Side-chain swaps in an antibody against a Bacteroidota chorismate mutase

The surface that this antibody Fv covers on Bacteroidota chorismate mutase consists of a loop and neighbouring helices, where hydrophobic side chains lie among amides and charged groups. All structures and outcomes here are computed rather than measured, so every judgement of binding is a prediction from an interface score.

Target sequence: MKIKHIALTVLAILGLGFCRSYAQTTAPDNTLAINRQKIDSLDKMLIQVLGERERVVKEIGIYKAKNNIPSLQAARFQQVLNKGIEAGKKEGLSAEFVTDLLNAIHKESLRIEDSLKVK

Starting antibody, numbered sequentially along each chain: VH: EVQLVESGGGVVQPGGSLRLSCVASGFTSRYSYDNWVRQAPGKGLEWVAFVIYDTGSKYYAESVRGRFTISRDDSKNTVFLQMDSLRPEDTAIYYCAKLPQILEGGRVGFVIDHWGQGTLVTVSS VL: QSALTQPASVSGSPGQSITISCTGTSSEVEELEFVSWYRQHPGEAPKAIIFDNTRRPSGISNRFSGSKFGNTASLTISGLQAEDEADYYCAALTDSGKYLFGGGTKVTVL

Predicted complex (target, then binder):
């Protein structure tokens, strides 16, 4: 087993020399694969952050249900939109995209909070 | 141009019912709170109800809760107000009104940017 | 019942400035955050003239300005003109799931 690992390591070193010569002429381009892996990682982080956000929304919703507070807090959502559009400018994101994103999140938040209320 | 046209107003007796419709035409913001606002003769504006685009969540003034039902038909770009158990104090001009999150020109609005012409509801015996 | 209190009337002469106040006075308006103003001429639907406390919609004269301090918003009309004679309403979309209008202010141009 360990002798086979040593042999594979030696072949990899020799293969690196061959890849250098190959790269100068017709080397494979892994740019798409590398960047797709970066996107996959960022998408995972994005979903994790949204999950954390909506768990906080659920805690707020439990409080609202106990205190007979409506799910919609429109002035608060206006603040969220204002801040999000401003922050989005710094990231090169359009106001239209940020508006769509925050409304999709808002829809999920209202669904969660409404599900906690006795109708 | 954006236009809102109300219909369905008329004269009814106390305890009666009416259904108001508001048809929107022209370009409108995708995210809006669709409102009914009423104005009794010689009086000020009174918010009645709105429905949130996308979620369908509905909110009502206390004076109409349990008697009025707001709804949307997104395929027809139409907002409805079903008014049941009508009272003389419900006599008013009823406006539909669009309250978009984002105005034309891209600014955050949260203001009514378009009003219908109003439809008169009279509740009397 | 209006949770936003406005004076019933305000008057001024042509060319003067007038100010209309709007104060949150009920438990439903614990913190007045974003205020809009509407003008209504007789027989017409209302029209927005101020939103987000201070901003003007497209087509609204810069003679109209808004401000907010604490739980009181103000609409100022400078260079008062005859066509400014109308009813004016403040309004707020609240965190209580409601859209509230003030009682309205009749502006008279003397």
């Amino acid at each position: 087993m360990k002798i086979k690992h040593i042999a594979l390591t030696v072949l990899a070193i020799l293969g690196l020399g061959f890849c250098r010569s190959y790269a100068q002429t017709t080397a494979p381009d892994n740019t798409l694969a590398i960047n797709r892996q970066k996107i996959d990682s960022l998408d995972k982080m994005l979903i994790q952050v949204l999950g954390e956000r909506e768990r906080v929304v659920k805690e707020i919703g439990i409080y609202k249900a106990k205190n007979n507070i409506p799910s919609l807090q429109a002035a608060r959502f206006q603040q969220v939109l204002n801040k999000g559009i401003e922050a989005g400018k710094k990231e090169g994101l359009s106001a239209e995209f940020v508006t769509d994103l925050l409304n999709a999140i808002h829809k999920e938040s209202l669904r969660i909070e409404d599900s906690l209320k006795v109708k | 141009e954006v236009q809102l046209v109300e219909s369905g107003g008329g004269v009814v007796q106390p305890g009666g019912s009416l259904r108001l419709s508001c048809v929107a035409s022209g370009f409108t913001s995708r995210y809006s709170y669709d409102n009914w606002v009423r104005q009794a003769p010689g009086k000020g504006l009174e918010w009645v109800a709105f429905v949130i685009y996308d979620t369908g969540s509905k909110y009502y003034a206390e004076s109409v809760r349990g008697r009025f039902t707001i709804s949307r038909d997104d395929s027809k770009n139409t907002v409805f107000l079903q008014m049941d158990s009508l009272r003389p104090e419900d006599t008013a001009i009823y406006y539909c009104a669009k309250l978009p999150q984002i105005l034309e020109g891209g600014r955050v609005g949260f203001v009514i940017d378009h009003w219908g012409q109003g439809t008169l509801v009279t509740v009397s015996s | 019942q209006s949770a936003l209190t406005q004076p019933a009337s305000v008057s001024g002469s042509p060319g003067q400035s007038i100010t209309i106040s709007c104060t949150g006075t009920s438990s439903e308006v614990e913190e007045l955050e974003f205020v809009s103003w509407y003008r209504q001429h007789p027989g017409e639907a209302p029209k927005a003239i101020i939103f987000d406390n201070t901003r003007r919609p497209s087509g609204i004269s810069n003679r109209f300005s808004g401000s907010k301090f604490g739980n009181t918003a103000s609409l100022t009309i400078s260079g008062l003109q005859a066509e400014d004679e109308a009813d004016y309403y403040c309004a707020a979309l609240t965190d209580s799931g409601k859209y509230l209008f003030g009682g309205g202010t009749k502006v008279t141009v003397l």

Initially, the heavy chain covers target Leu72 and the helical surface from Phe77 to Lys107, while the light chain meets Gln73 to Gln79. Each candidate is compared with the parent sequence, the best design up to that point.

1. Heavy-chain Y31H with light-chain F34L + S96F is inferior by the score. In the parent sequence, heavy-chain Tyr31 lies against target Thr99, Asp100 and Asn103 and hydrogen-bonds to Asp100. Light-chain Phe34 covers target Ala75, Gln78 and Gln79, while Ser96 only grazes the target's loop. The candidate cannot be placed reliably, so shrinking the two aromatic side chains is only a possible cause.

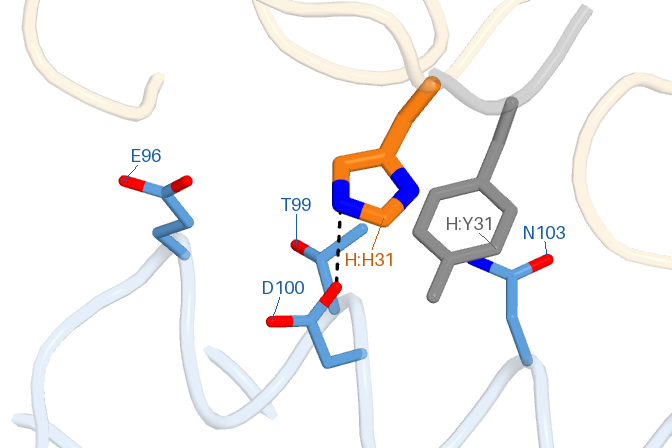
Heavy-chain Y31H near target Glu96, Thr99, Asp100 and Asn103, with the old side chain gray, the new one orange and target residues blue. In every panel, a dashed line is a polar contact in that particular model; the text goes by what most predictions agree on, which may be fewer bonds.

2. Heavy-chain Y31D with light-chain S96G greatly reduces predicted binding. No dependable pose emerges, but aspartate would remove the ring and put a negative charge beside target Asp100, plausibly causing repulsion.

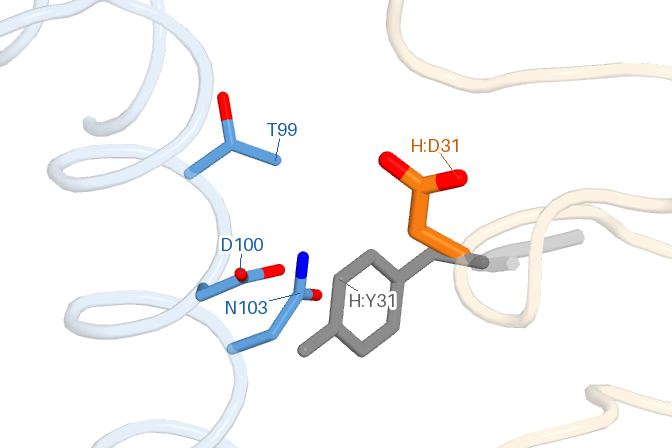
Heavy-chain Y31D beside target Thr99, Asp100 and Asn103.

3. With heavy-chain Y33H + V108L and light-chain S96T, the modelled interaction gets much weaker. Heavy-chain Val108 originally rests on target Asn82 from CDR-H3, and the other two positions make only glancing contact. The new arrangement is uncertain, and these few contacts do not explain the loss.

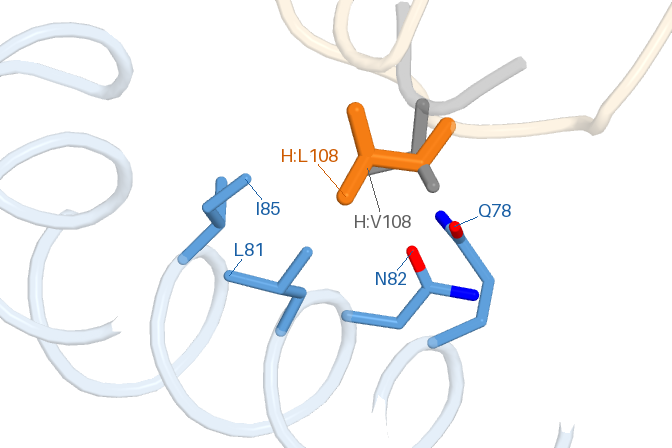
Heavy-chain V108L near target Gln78, Leu81, Asn82 and Ile85.

4. Heavy-chain Y59K with light-chain T94I is predicted to be very harmful. Heavy-chain Tyr59 lies against target Leu72 and hydrogen-bonds to its backbone, while light-chain Thr94 pairs backbone to backbone with target Ala74. Without a trustworthy new pose, one can only infer that charged, flexible lysine covers leucine poorly or that isoleucine disturbs CDR-L3.

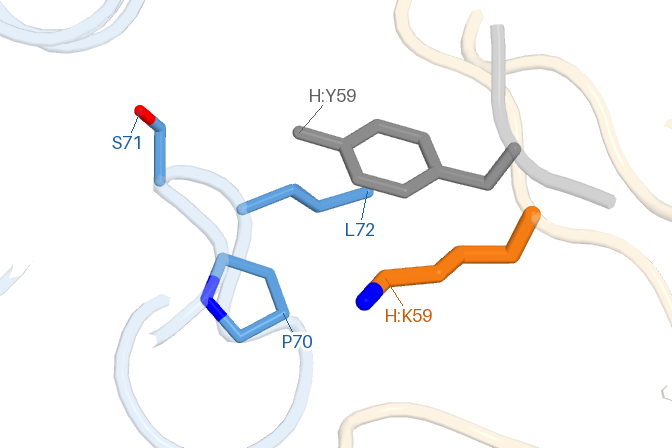
Heavy-chain Y59K beside target Pro70, Ser71 and Leu72.

5. Heavy-chain S57D with light-chain D95E is far inferior by the score. Light-chain Asp95 normally hydrogen-bonds to the backbone of target Ala74, Ala75 and Arg76, a geometry that the longer glutamate may not fit. The heavy-chain swap also puts an acid near target Asp114. Either could matter, as the complex has no reliable model.

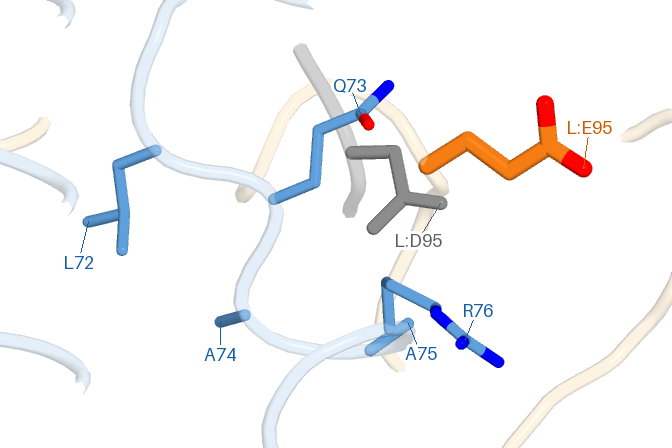
Light-chain D95E beside target residues Leu72 to Arg76.

6. Heavy-chain F110L with light-chain D95I is predicted to diminish binding sharply. Heavy-chain Phe110 sits on target Phe77, Gln78 and Leu81, and leucine offers less surface. Isoleucine has no side-chain oxygen to accept the hydrogen bonds of light-chain Asp95. Both explanations remain tentative because the pose is unresolved.

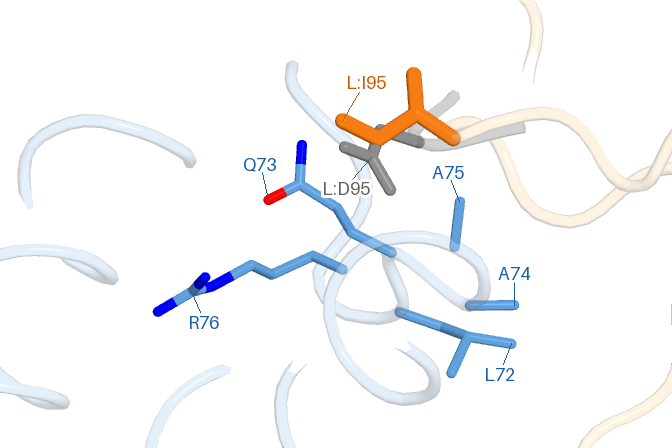
Light-chain D95I beside target residues Leu72 to Arg76.

7. Heavy-chain R30Y + T55R reduces predicted binding. Tyr30 settles against target Glu96, giving up the salt bridge from Arg30 to Asp100, and Arg55 loses the contact Thr55 had with target Lys107. Heavy-chain Asp54 also loses its salt bridge to Lys107, and Tyr31 its hydrogen bond to Asp100. A new hydrogen bond from heavy-chain Tyr53 to target Asn103 apparently cannot compensate for the lost charge pairing.

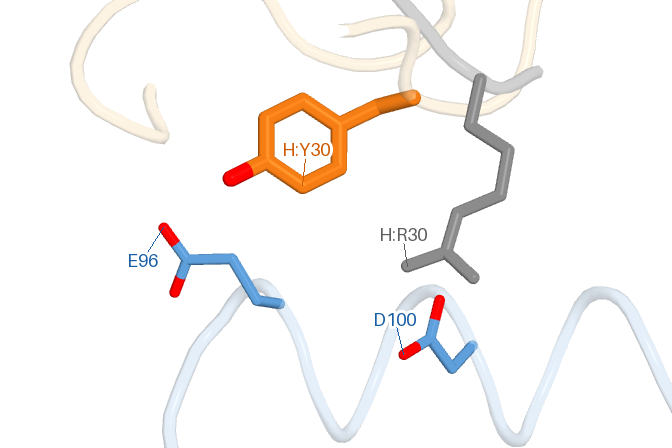
Heavy-chain R30Y near target Glu96 and Asp100.

8. Heavy-chain F110A with light-chain F34Y makes the modelled interaction far weaker. Both original rings border target Gln78. Alanine probably leaves a gap over target Phe77 and Leu81, and tyrosine adds a hydroxyl that needs room, but no credible pose is available to test either idea.

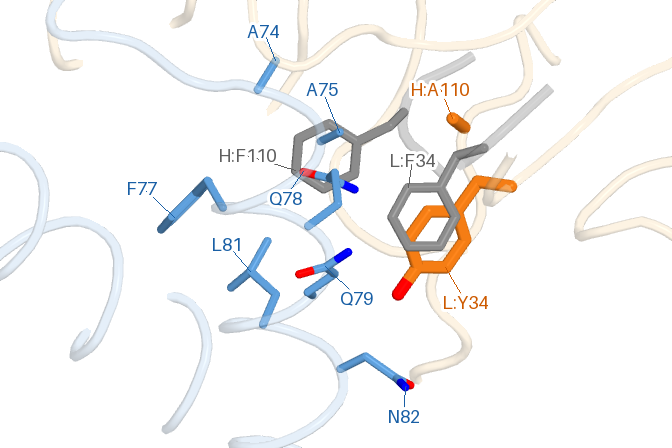
Heavy-chain F110A and light-chain F34Y near target Phe77, Gln78, Gln79 and Leu81.

9. Light-chain L93F + S96G improves predicted binding and becomes the parent sequence. Phe93 keeps the leucine's contact with target Ala74, which heavy-chain Tyr33 now also meets, while Gly96 just brushes Pro70. Better filling around Ala74 may contribute, although light-chain Asp95 loses some hydrogen bonds and the contacts alone do not explain the gain. S96G also appears in candidate 2, so that loss more probably reflects Y31D.

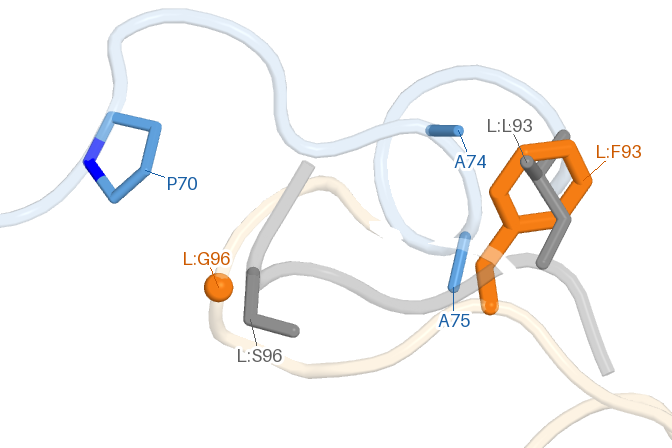
Light-chain L93F + S96G near target Pro70, Ala74 and Ala75.

10. Heavy-chain Y59F with light-chain G96N is inferior by the score. Phe59 stays on target Leu72 but loses the tyrosine's backbone hydrogen bond and its contact with Pro70, which light-chain Asn96 now meets. Heavy-chain Tyr33 and Phe50 leave Leu72, and Phe110 leaves target Phe77, suggesting looser hydrophobic packing overall.

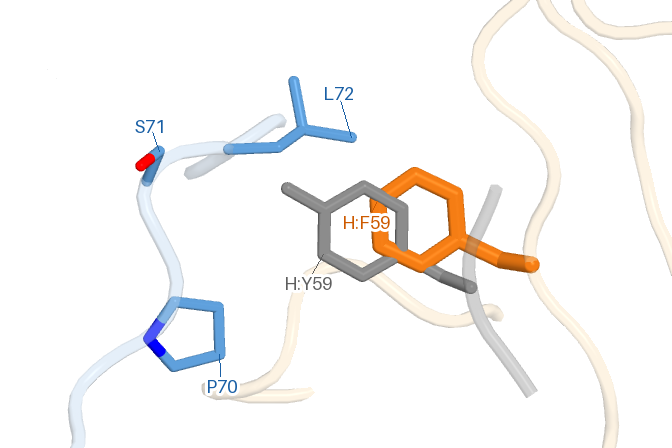
Heavy-chain Y59F beside target Pro70, Ser71 and Leu72.

11. Heavy-chain Y59R + F110Y strongly reduces predicted binding. Arg59 still reaches target Leu72 but loses the hydrogen bond and the Pro70 contact. Tyr110 retains Gln78 while losing Phe77 and Leu81, perhaps because its hydroxyl suits that nonpolar patch poorly. Peripheral gains at target Ala95, Glu96 and Leu110 seem insufficient compensation.

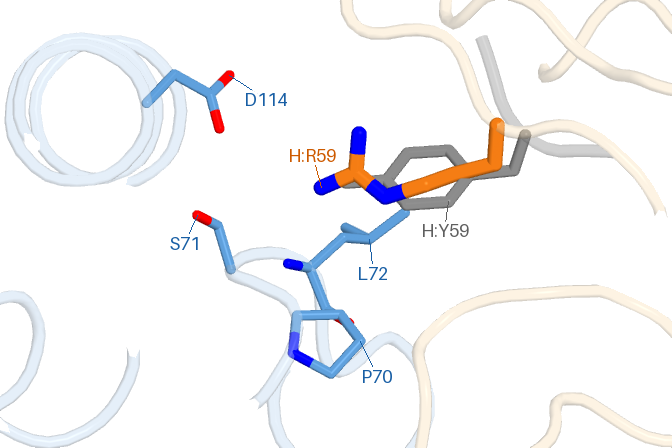
Heavy-chain Y59R near target Pro70, Ser71, Leu72 and Asp114.

12. Heavy-chain Y33L with light-chain E33M is predicted to be severely harmful. In the current parent sequence, heavy-chain Tyr33 covers target Leu72 and Ala74, and light-chain Glu33 rests on Ala75. Losing the ring or the acid could be responsible, but the candidate's placement is too uncertain to tell.

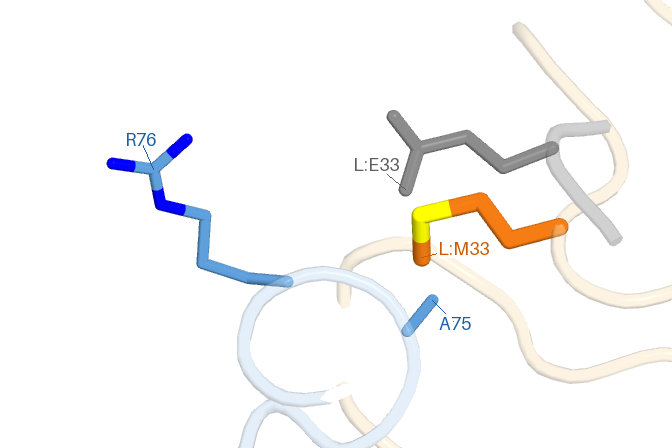
Light-chain E33M near target Ala75 and Arg76, with the candidate laid onto the parent sequence's pose.

13. Heavy-chain D54E with light-chain G97A is predicted to boost binding, and both swaps are carried forward. Glu54 gives up the salt bridge to target Lys107 but remains against it, reaches Leu110 and hydrogen-bonds to His106. The methyl group of Ala97 turns a glancing approach into packing on target Pro70 and Leu72. The added reach of both side chains plausibly outweighs the losses, which include the hydrogen bond from heavy-chain Tyr59.

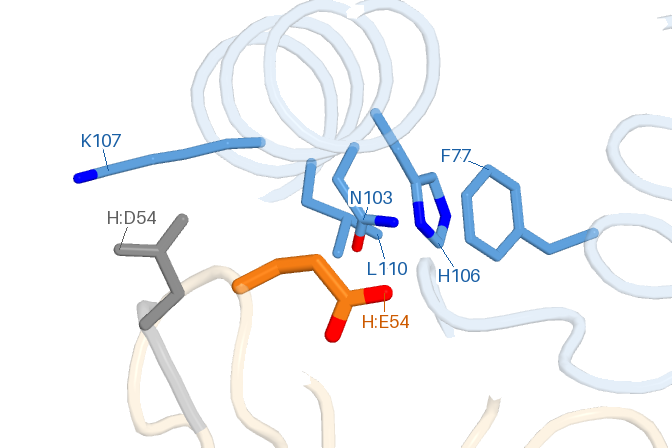
Heavy-chain D54E among target Phe77, Asn103, His106, Lys107 and Leu110.

14. With heavy-chain Y31H + Y59W, the modelled interaction gets markedly weaker. His31 keeps the hydrogen bond to target Asp100 but no longer packs against Asp100 or Asn103, while Trp59 covers both Pro70 and Leu72. Heavy-chain Glu54 loses its hydrogen bond to target His106 and its Lys107 contact and approaches the like-charged Asp100, a shift that may explain the decline.

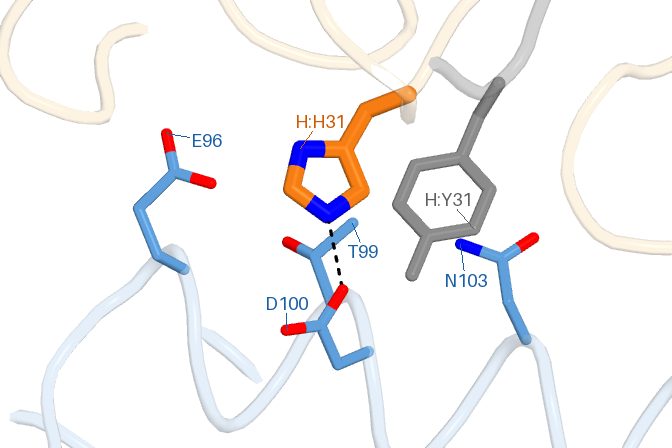
Heavy-chain Y31H beside target Glu96, Thr99, Asp100 and Asn103.

15. Heavy-chain R30Y + Y31L is greatly inferior by the score. Together the swaps remove the charge and the hydroxyl that engage target Asp100. This is a likely cause, though the modelling finds no convincing placement.

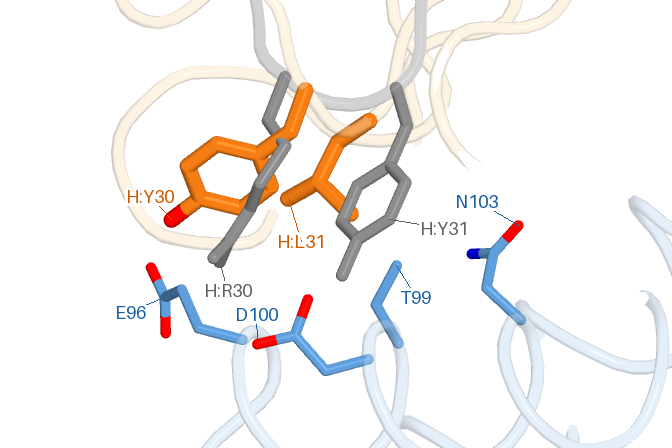
Heavy-chain R30Y + Y31L near target Glu96, Thr99, Asp100 and Asn103.

16. Heavy-chain P100V + G106D with light-chain L32V is predicted to be helpful, giving a new parent sequence. None of these positions previously has a steady target contact, and the valines still have none, but Asp106 forms a salt bridge with target Lys89. Nearby in CDR-H3, Leu103 gains target Ala95 and Glu96, and Arg107 gains Asn82, while Glu54 in CDR-H2 loses its hydrogen bond to His106. The charge pair is the most visible explanation, although the valines may help by reshaping their loops.

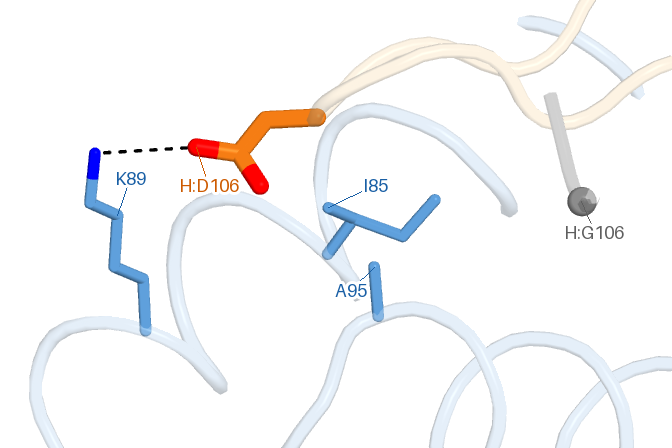
Heavy-chain G106D near target Ile85, Lys89 and Ala95, with the old binder laid onto the new pose.

17. Heavy-chain L103Y + F110R with light-chain D95S reduces predicted binding substantially. Tyr103 trades target Ala95 and Glu96 for Thr99, and charged Arg110 merely skims the patch that phenylalanine covered. Light-chain Ser95 loses the hydrogen bonds to target Ala74, Ala75 and Arg76, and neighbouring Thr94 loses its backbone pairing. Two central anchors thus appear to loosen together.

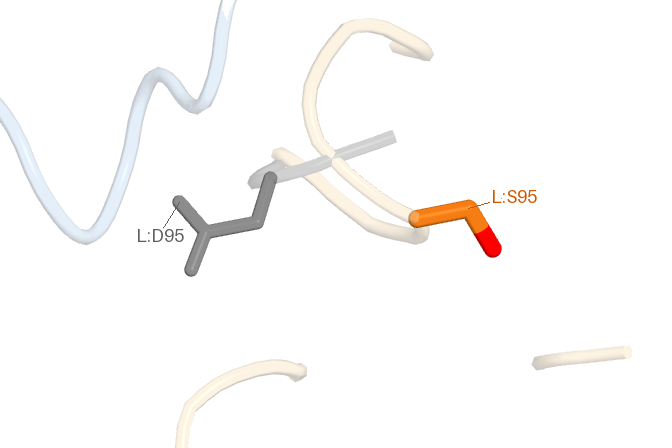
Light-chain D95S, with the old binder laid onto the new pose and no target residue close enough to be drawn.

The best design overall is candidate 16, which is far superior to the starting antibody by the score and has a confidently modelled interface. It carries heavy-chain D54E + P100V + G106D and light-chain L32V + L93F + S96G + G97A.

Final sequence: VH: EVQLVESGGGVVQPGGSLRLSCVASGFTSRYSYDNWVRQAPGKGLEWVAFVIYETGSKYYAESVRGRFTISRDDSKNTVFLQMDSLRPEDTAIYYCAKLVQILEGDRVGFVIDHWGQGTLVTVSS VL: QSALTQPASVSGSPGQSITISCTGTSSEVEEVEFVSWYRQHPGEAPKAIIFDNTRRPSGISNRFSGSKFGNTASLTISGLQAEDEADYYCAAFTDGAKYLFGGGTKVTVL

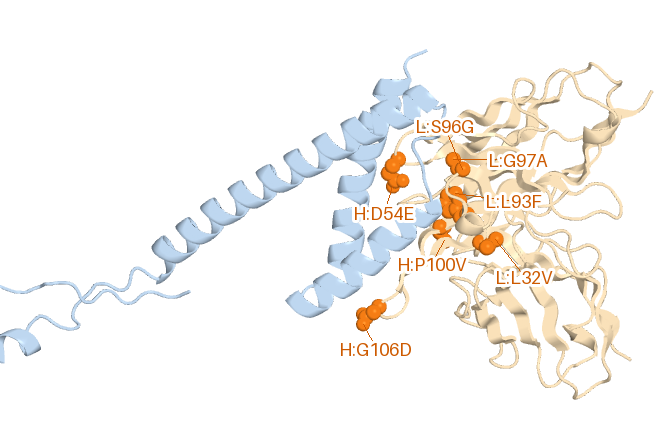
The final complex, with the target pale blue, the binder pale orange and side chains that differ from the start shown as orange spheres.

At the centre of this surface, the predictions favor hydrophobic cover. Heavy-chain Phe110 lies over target Phe77, Gln78 and Leu81, with light-chain Phe34 on Ala75, Gln78 and Gln79. Heavy-chain Phe50, Ile52 and Tyr59 surround target Leu72, joined by light-chain Phe93 and the small Ala97. The adjacent target backbone suits a short acid, light-chain Asp95, together with the backbone of Thr94.

Toward the edges, the predictions favor complementary charges and hydrogen bonds: heavy-chain Arg30 and Tyr31 at target Asp100, Gln101 at Asn103, Glu54 against Lys107, and Asp106 at Lys89. They argue against bringing acids near target Asp100, or replacing heavy-chain Tyr31, Tyr59 or Phe110 or light-chain Asp95, although every swap is tested in combination and individual effects remain inferred. The favored approach keeps these anchors and extends contact from the positions around them.